The target is a HEPN domain-containing protein.

Target sequence: MNRQDFQELALTRLQDAKVLLDNHQYSGAYYLSGYVIECALKACIAKKTQQYDFPDLKSVRKIYTHDLKELAQLAGYDILEQLELTYKAQWLIIKVWSEESRYKKYNQKEAHDIYSAITDPNHGVLQWLQQHW

Starting minibinder: SDKLEEEAKEIYEKSKLDPELKELMDRAFENFDYESLRKYLKKQGYNFTVGIVRIVVLFIYYKLDQ

Predicted complex (target, then binder):
């Protein structure tokens, strides 16, 4: 998959998560919400790889991780925890997501909190990533 | 550190001594009633939007109140 494929997938998963949230399918909404950020971070990594003639092979191999903290580090955004509180608080919620969430139950509050942390129009993490992807 | 982070820490410490603030923060966190908390915080001198109140509450509960 290339950079544009990841951008499109991130937006598709966002729409899917909203449908699930609106229909009270909170575990599914939580799971797909984290996938939005995983795909957005992979788009950022793909952009960074296109900027180099000889990409770091170790960094490229790590793109197969589902760990959002590792993906953020590979994208050069390990400073998300050092940003102003408006983004830091949102990232605290998002960064603990993993693909293992597909085996877990989540309630309305948990699904709402991660979705809102992603989509907030002024301080959402997706909005921030879209400025860089 | 930024001003909003210091204000969030202040509000957290005040909530230990102000049961009404604590109750309003719990309702905001659990039931998304950020507007009631916003009005109370405005009276305390914090001129926040609802979005900023949400951010403050999330930081307090996910980072400070661990």

Every structure and binding outcome here is a computer prediction, not a measurement.

What does L17E do on the binder's first helix, where Leu17 has no lasting contact with the target?

Result: The candidate roughly matches the starting design in silico and is not kept. Glu17 also stays clear of the target, which probably explains the tie.

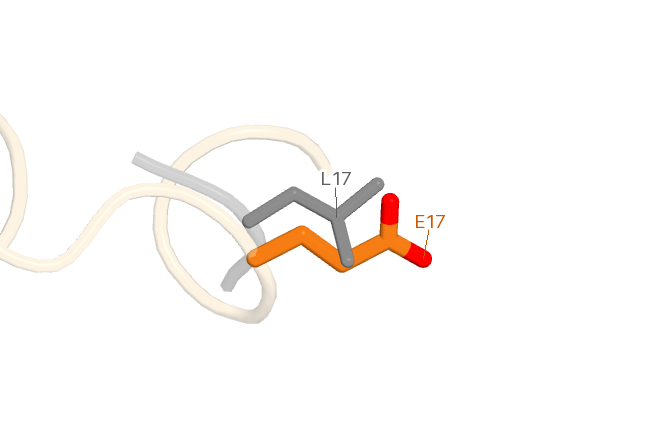
L17E, with the old side chain gray and the new one orange; target residues, blue in close-ups, are too distant to appear. Dashes in these pictures mark polar contacts in a single prediction; the text follows the consensus of the predictions, so the two can differ.

Ile55, on the binder's fourth helix, rests against the target's Leu85, Thr86 and His123. How does I55L fare?

Result: It underperforms the starting design in silico, with no reliable bound arrangement. Both side chains are hydrophobic and equal in size, so shape may matter: isoleucine branches closer to the backbone.

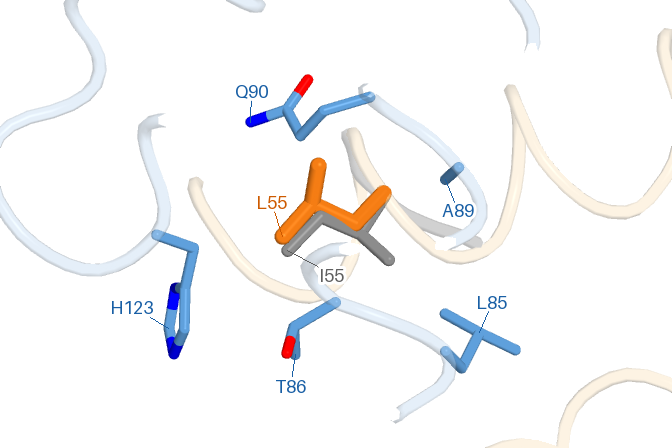
I55L beside target residues Leu85, Thr86 and His123.

Binder Leu4 touches target Leu85, while binder Phe29 lies against target Lys109 and hydrogen-bonds to it through the backbone. What happens with L4V and F29L together?

Result: The pair underperforms the start by a wide margin in silico and cannot be placed confidently on the target. Both side chains shrink, possibly loosening the fit, but their effects cannot be separated.

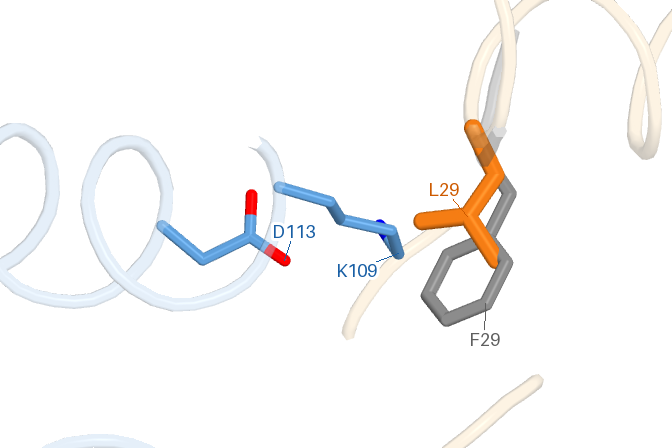
F29L, overlaid on the earlier design's pose, near target Lys109 and Asp113.

Leu58, on the binder's fourth helix, leans on target Ile93. What comes of L58R?

Result: This candidate outperforms the start in silico and becomes the best design so far. Arg58 keeps the Ile93 contact, hydrogen-bonds to target Gln90 and Ser116, and forms a salt bridge with target Asp113. Arginine likely suits this mixed surface by combining a greasy stem with a positive tip.

Nearby, binder Arg54 trades its bond to Gln90 for a salt bridge with target Asp120. Binder Ile55 leaves the target's His123 and picks up Ala89 and Gln90.

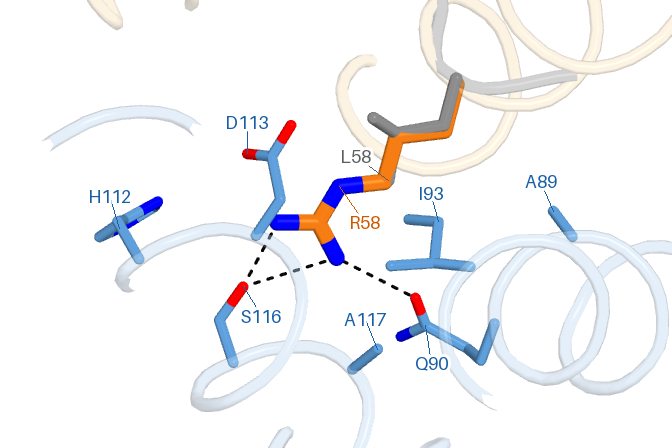
L58R among target residues Gln90, Ile93, Asp113 and Ser116.

Further along that helix, binder Lys63 sits against target Leu92. What if K63G removes its side chain?

Result: In silico, the mutation outperforms the best design so far, and it is carried forward with L58R. Gly63 only grazes Leu92, so the contacts do not explain the gain.

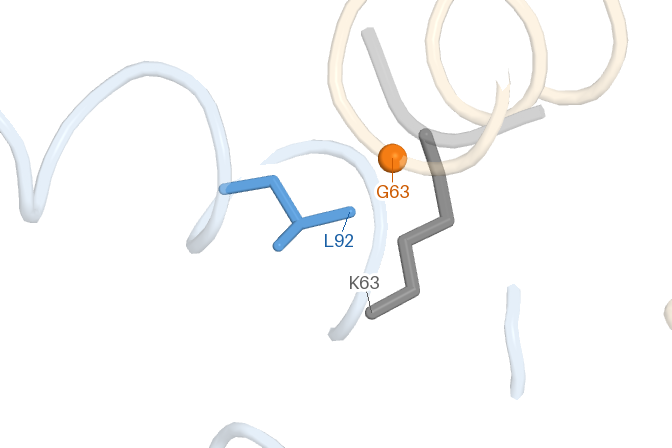
K63G next to target Leu92.

Binder Glu30 touches target Lys109, and binder Ile55 now nestles among the target's Leu85, Thr86, Ala89 and Gln90. How do E30Q and I55T perform together?

Result: They underperform in silico. Gln30 hardly reaches Lys109, and Thr55 retains only Leu85 and Thr86, although binder Tyr62 gains packing against target Asp113. The smaller, more polar threonine may fill its site poorly, but either mutation could contribute.

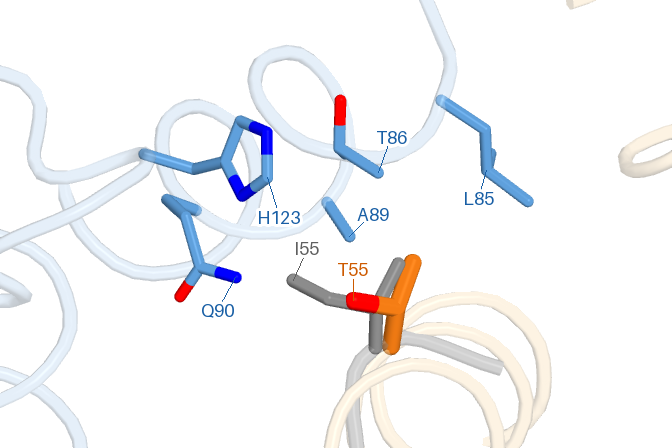
I55T with target residues Leu85, Thr86, Ala89 and Gln90.

Phe29, on the binder's second helix, meets target Lys109 through packing and a backbone hydrogen bond. What is the effect of F29H?

Result: The candidate is about level with the best design so far in silico, so Phe29 stays. His29 preserves both contacts and adds another hydrogen bond to Lys109, which may merely replace one with water.

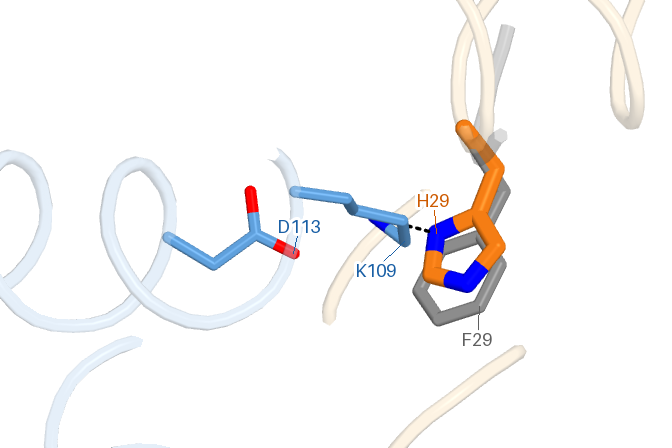
F29H near target Lys109 and Asp113.

Its binder neighbor Glu30 also rests on target Lys109. What does E30A change?

Result: It roughly ties in silico and is set aside. Ala30 scarcely contacts Lys109, suggesting that this packing is dispensable and making I55T the likelier cause of the earlier loss with E30Q.

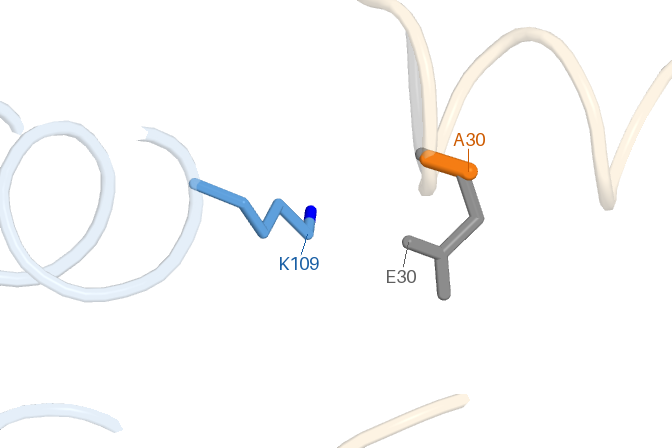
E30A beside target Lys109.

Binder Phe29 contacts target Lys109, while binder Phe59, on the fourth helix, covers the target's Leu85, Lys88 and Leu92. What if F29Y and F59Y add a hydroxyl to each ring?

Result: The pair outperforms the best design so far in silico, and both mutations are kept. Tyr29 holds the same contacts, and Tyr59 retains Leu85 and Leu92 but loses Lys88. No new contact accounts for the improvement, and neither mutation can be credited alone.

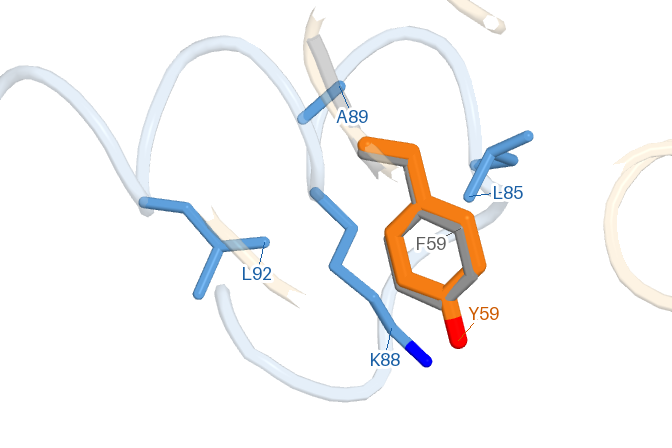
F59Y with target residues Leu85, Lys88, Ala89 and Leu92.

Ser36, on the binder's third helix, makes no consistent contact with the target. How does S36R compare?

Result: Performance is essentially unchanged in silico, and Ser36 remains. Despite its reach, Arg36 finds no stable partner on the target either.

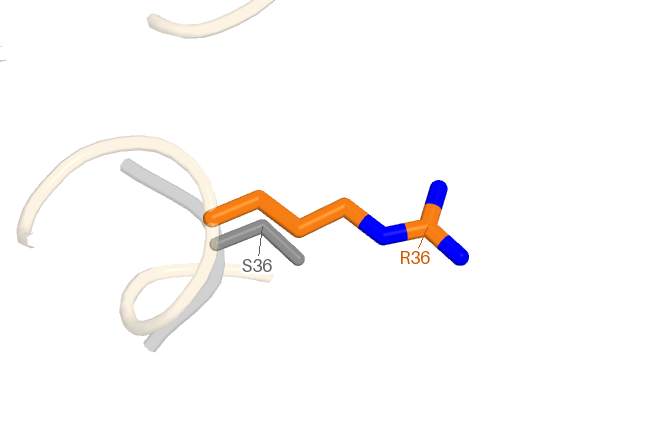
S36R, with no target residue near enough to show.

Binder Asp2 hydrogen-bonds to the backbone of target Leu85, part of the patch that binder Ile55 covers. What follows from D2K with I55N?

Result: This candidate underperforms in silico. Lys2 has no persistent contact, Asn55 only touches target Thr86 and hydrogen-bonds to target Gln90, and binder Glu5 slips off Leu85. Reduced contact around Leu85 is a plausible cause, with both mutations implicated.

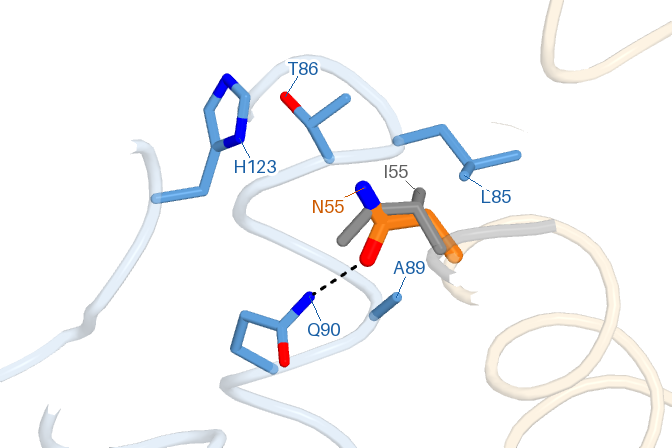
I55N near target residues Leu85, Thr86, Ala89 and Gln90.

Tyr62, on the binder's fourth helix, lies across the target's Ile93 and Asp113 and hydrogen-bonds to the latter. How does Y62R do alongside E30L, which replaces the glutamate touching target Lys109?

Result: The combination greatly underperforms in silico, and no dependable binding pose emerges. Since binder position 30 tolerates alanine, losing the tyrosine is the stronger suspect, though Leu30 is not ruled out.

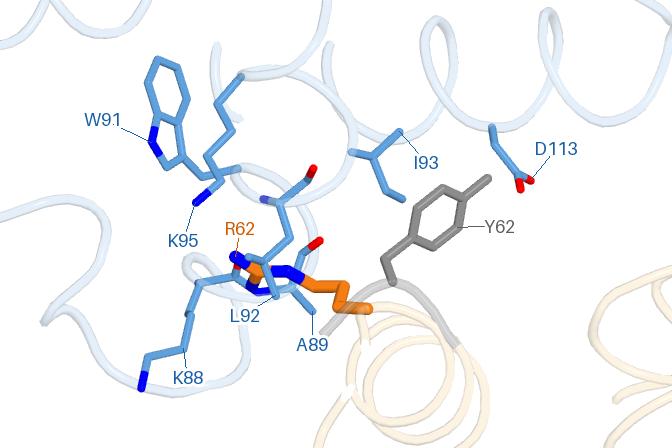
Y62R, overlaid on the earlier design's pose, with target Leu92, Ile93 and Asp113.

Binder Tyr29 and the binder's loop residue Phe32 both press against target Lys109, and Phe32 also meets target His112. What about Y29G with F32W?

Result: In silico, this candidate underperforms badly, with no confidently modelled complex. Glycine removes a ring and may loosen the helix, while tryptophan may crowd its site. Either could be responsible.

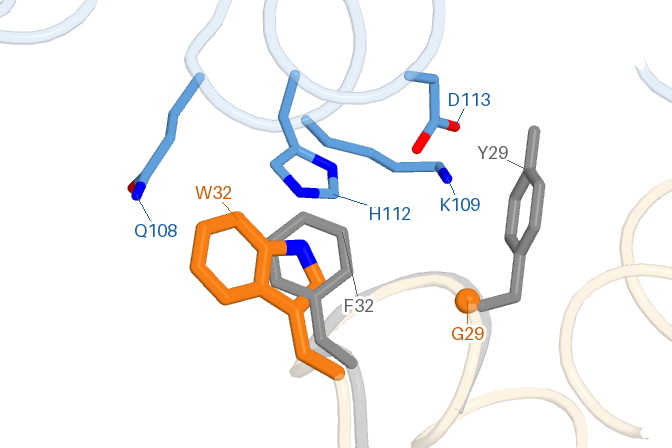
F32W and Y29G, overlaid on the earlier design's pose, near target Gln108, Lys109, His112 and Asp113.

Binder Arg58 engages the target's Gln90, Ile93, Asp113 and Ser116. What happens when R58M puts a long, uncharged side chain there?

Result: Methionine underperforms arginine in silico. It touches Ile93 and Asp113 but makes neither the salt bridge nor the hydrogen bonds, suggesting that packing alone cannot replace them. Binder Ile55 also loses target Ala89 and Gln90, while binder Arg54 picks up Gln90 and Ser116.

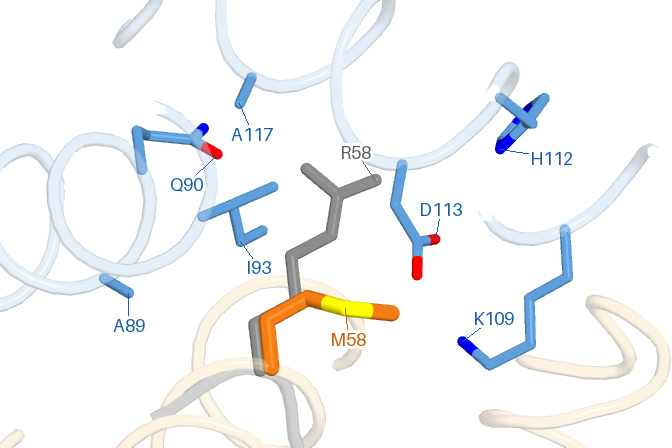
R58M among target residues Gln90, Ile93 and Asp113.

Binder Tyr62 spans the target's Ile93 and Asp113. How does Y62N fare?

Result: It underperforms the best design so far in silico. Asn62 merely brushes target Leu92 and Ile93. Asparagine can form hydrogen bonds, but it seems too short to reach Asp113 and lacks the ring's packing surface.

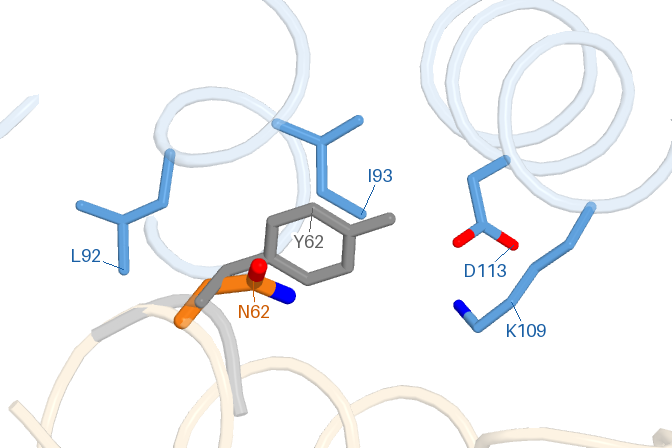
Y62N with target residues Leu92, Ile93 and Asp113.

Binder Glu5 touches target Leu85 and forms a salt bridge with target Lys88, while binder Tyr29 holds target Lys109. What do E5I and Y29N do together?

Result: They underperform by a large margin in silico. Ile5 keeps Leu85 but loses the salt bridge. Asn29 hydrogen-bonds to Lys109 without the former packing or backbone bond. Losses at either site could explain the drop.

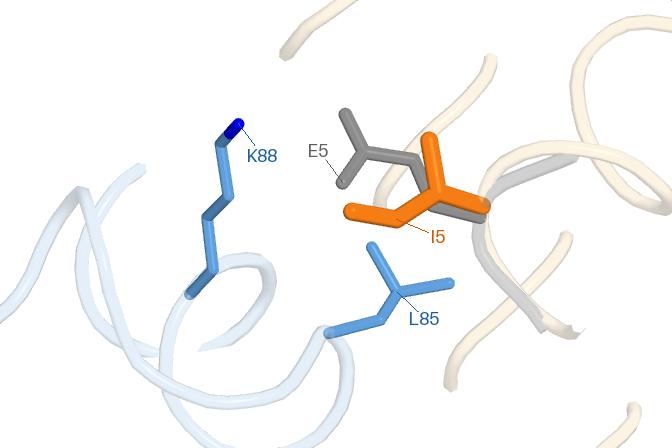
E5I beside target Leu85 and Lys88.

Binder Arg58 pairs with target Asp113 while contacting the target's Gln90, Ile93 and Ser116. What does R58E do?

Result: The candidate underperforms sharply in silico. Glu58 still bonds to Gln90 and touches Ile93, but brings a negative charge close to Asp113. Binder Glu30 loses target Lys109, and binder Ile55 loses target Ala89 and Gln90. Charge plausibly explains the whole series: positive arginine leads, neutral leucine and methionine trail, and negative glutamate falls far behind.

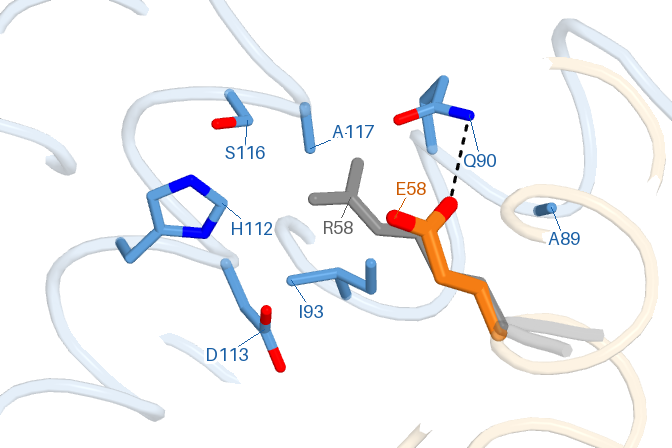
R58E among target residues Gln90, Ile93, Asp113 and Ser116.

The best design overall carries F29Y, L58R, F59Y and K63G. It far outperforms the start in silico, and its interface is predicted with confidence.

Final sequence: SDKLEEEAKEIYEKSKLDPELKELMDRAYENFDYESLRKYLKKQGYNFTVGIVRIVVRYIYYGLDQ

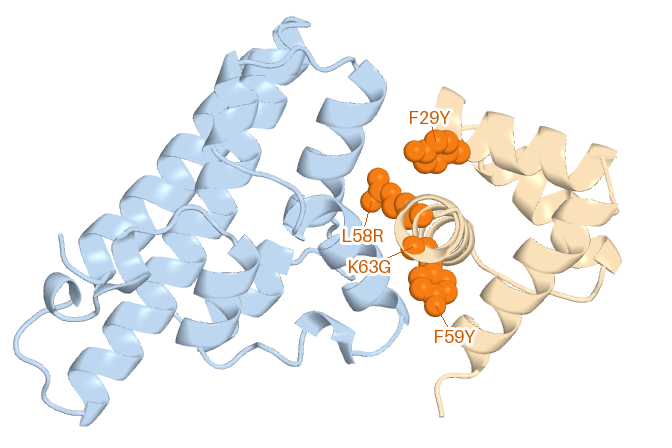
The final complex, with the target pale blue, the binder pale orange and the side chains that differ from the start as orange spheres.

For this target, the predictions favor an interface built around the binder's fourth helix. The clearest preference is arginine at position 58, reaching over target Ile93 to Asp113. They also favor hydrophobic isoleucine at binder position 55 and tyrosine at 62, which supplies both a ring and a hydrogen bond. Glycine is preferred to lysine at 63, for unclear reasons.

The modelled supporting contacts are less well isolated. They include binder rings at 29 and 32 against target Lys109, a ring at 59 over target Leu85 and Leu92, and salt bridges from binder Glu5 and Arg54 to target Lys88 and Asp120, respectively. Single mutations at binder positions 17, 30 and 36 make little difference. The predictions argue against an acidic or purely hydrophobic residue at 58, a short side chain at 62, and even a swap as mild as leucine at 55.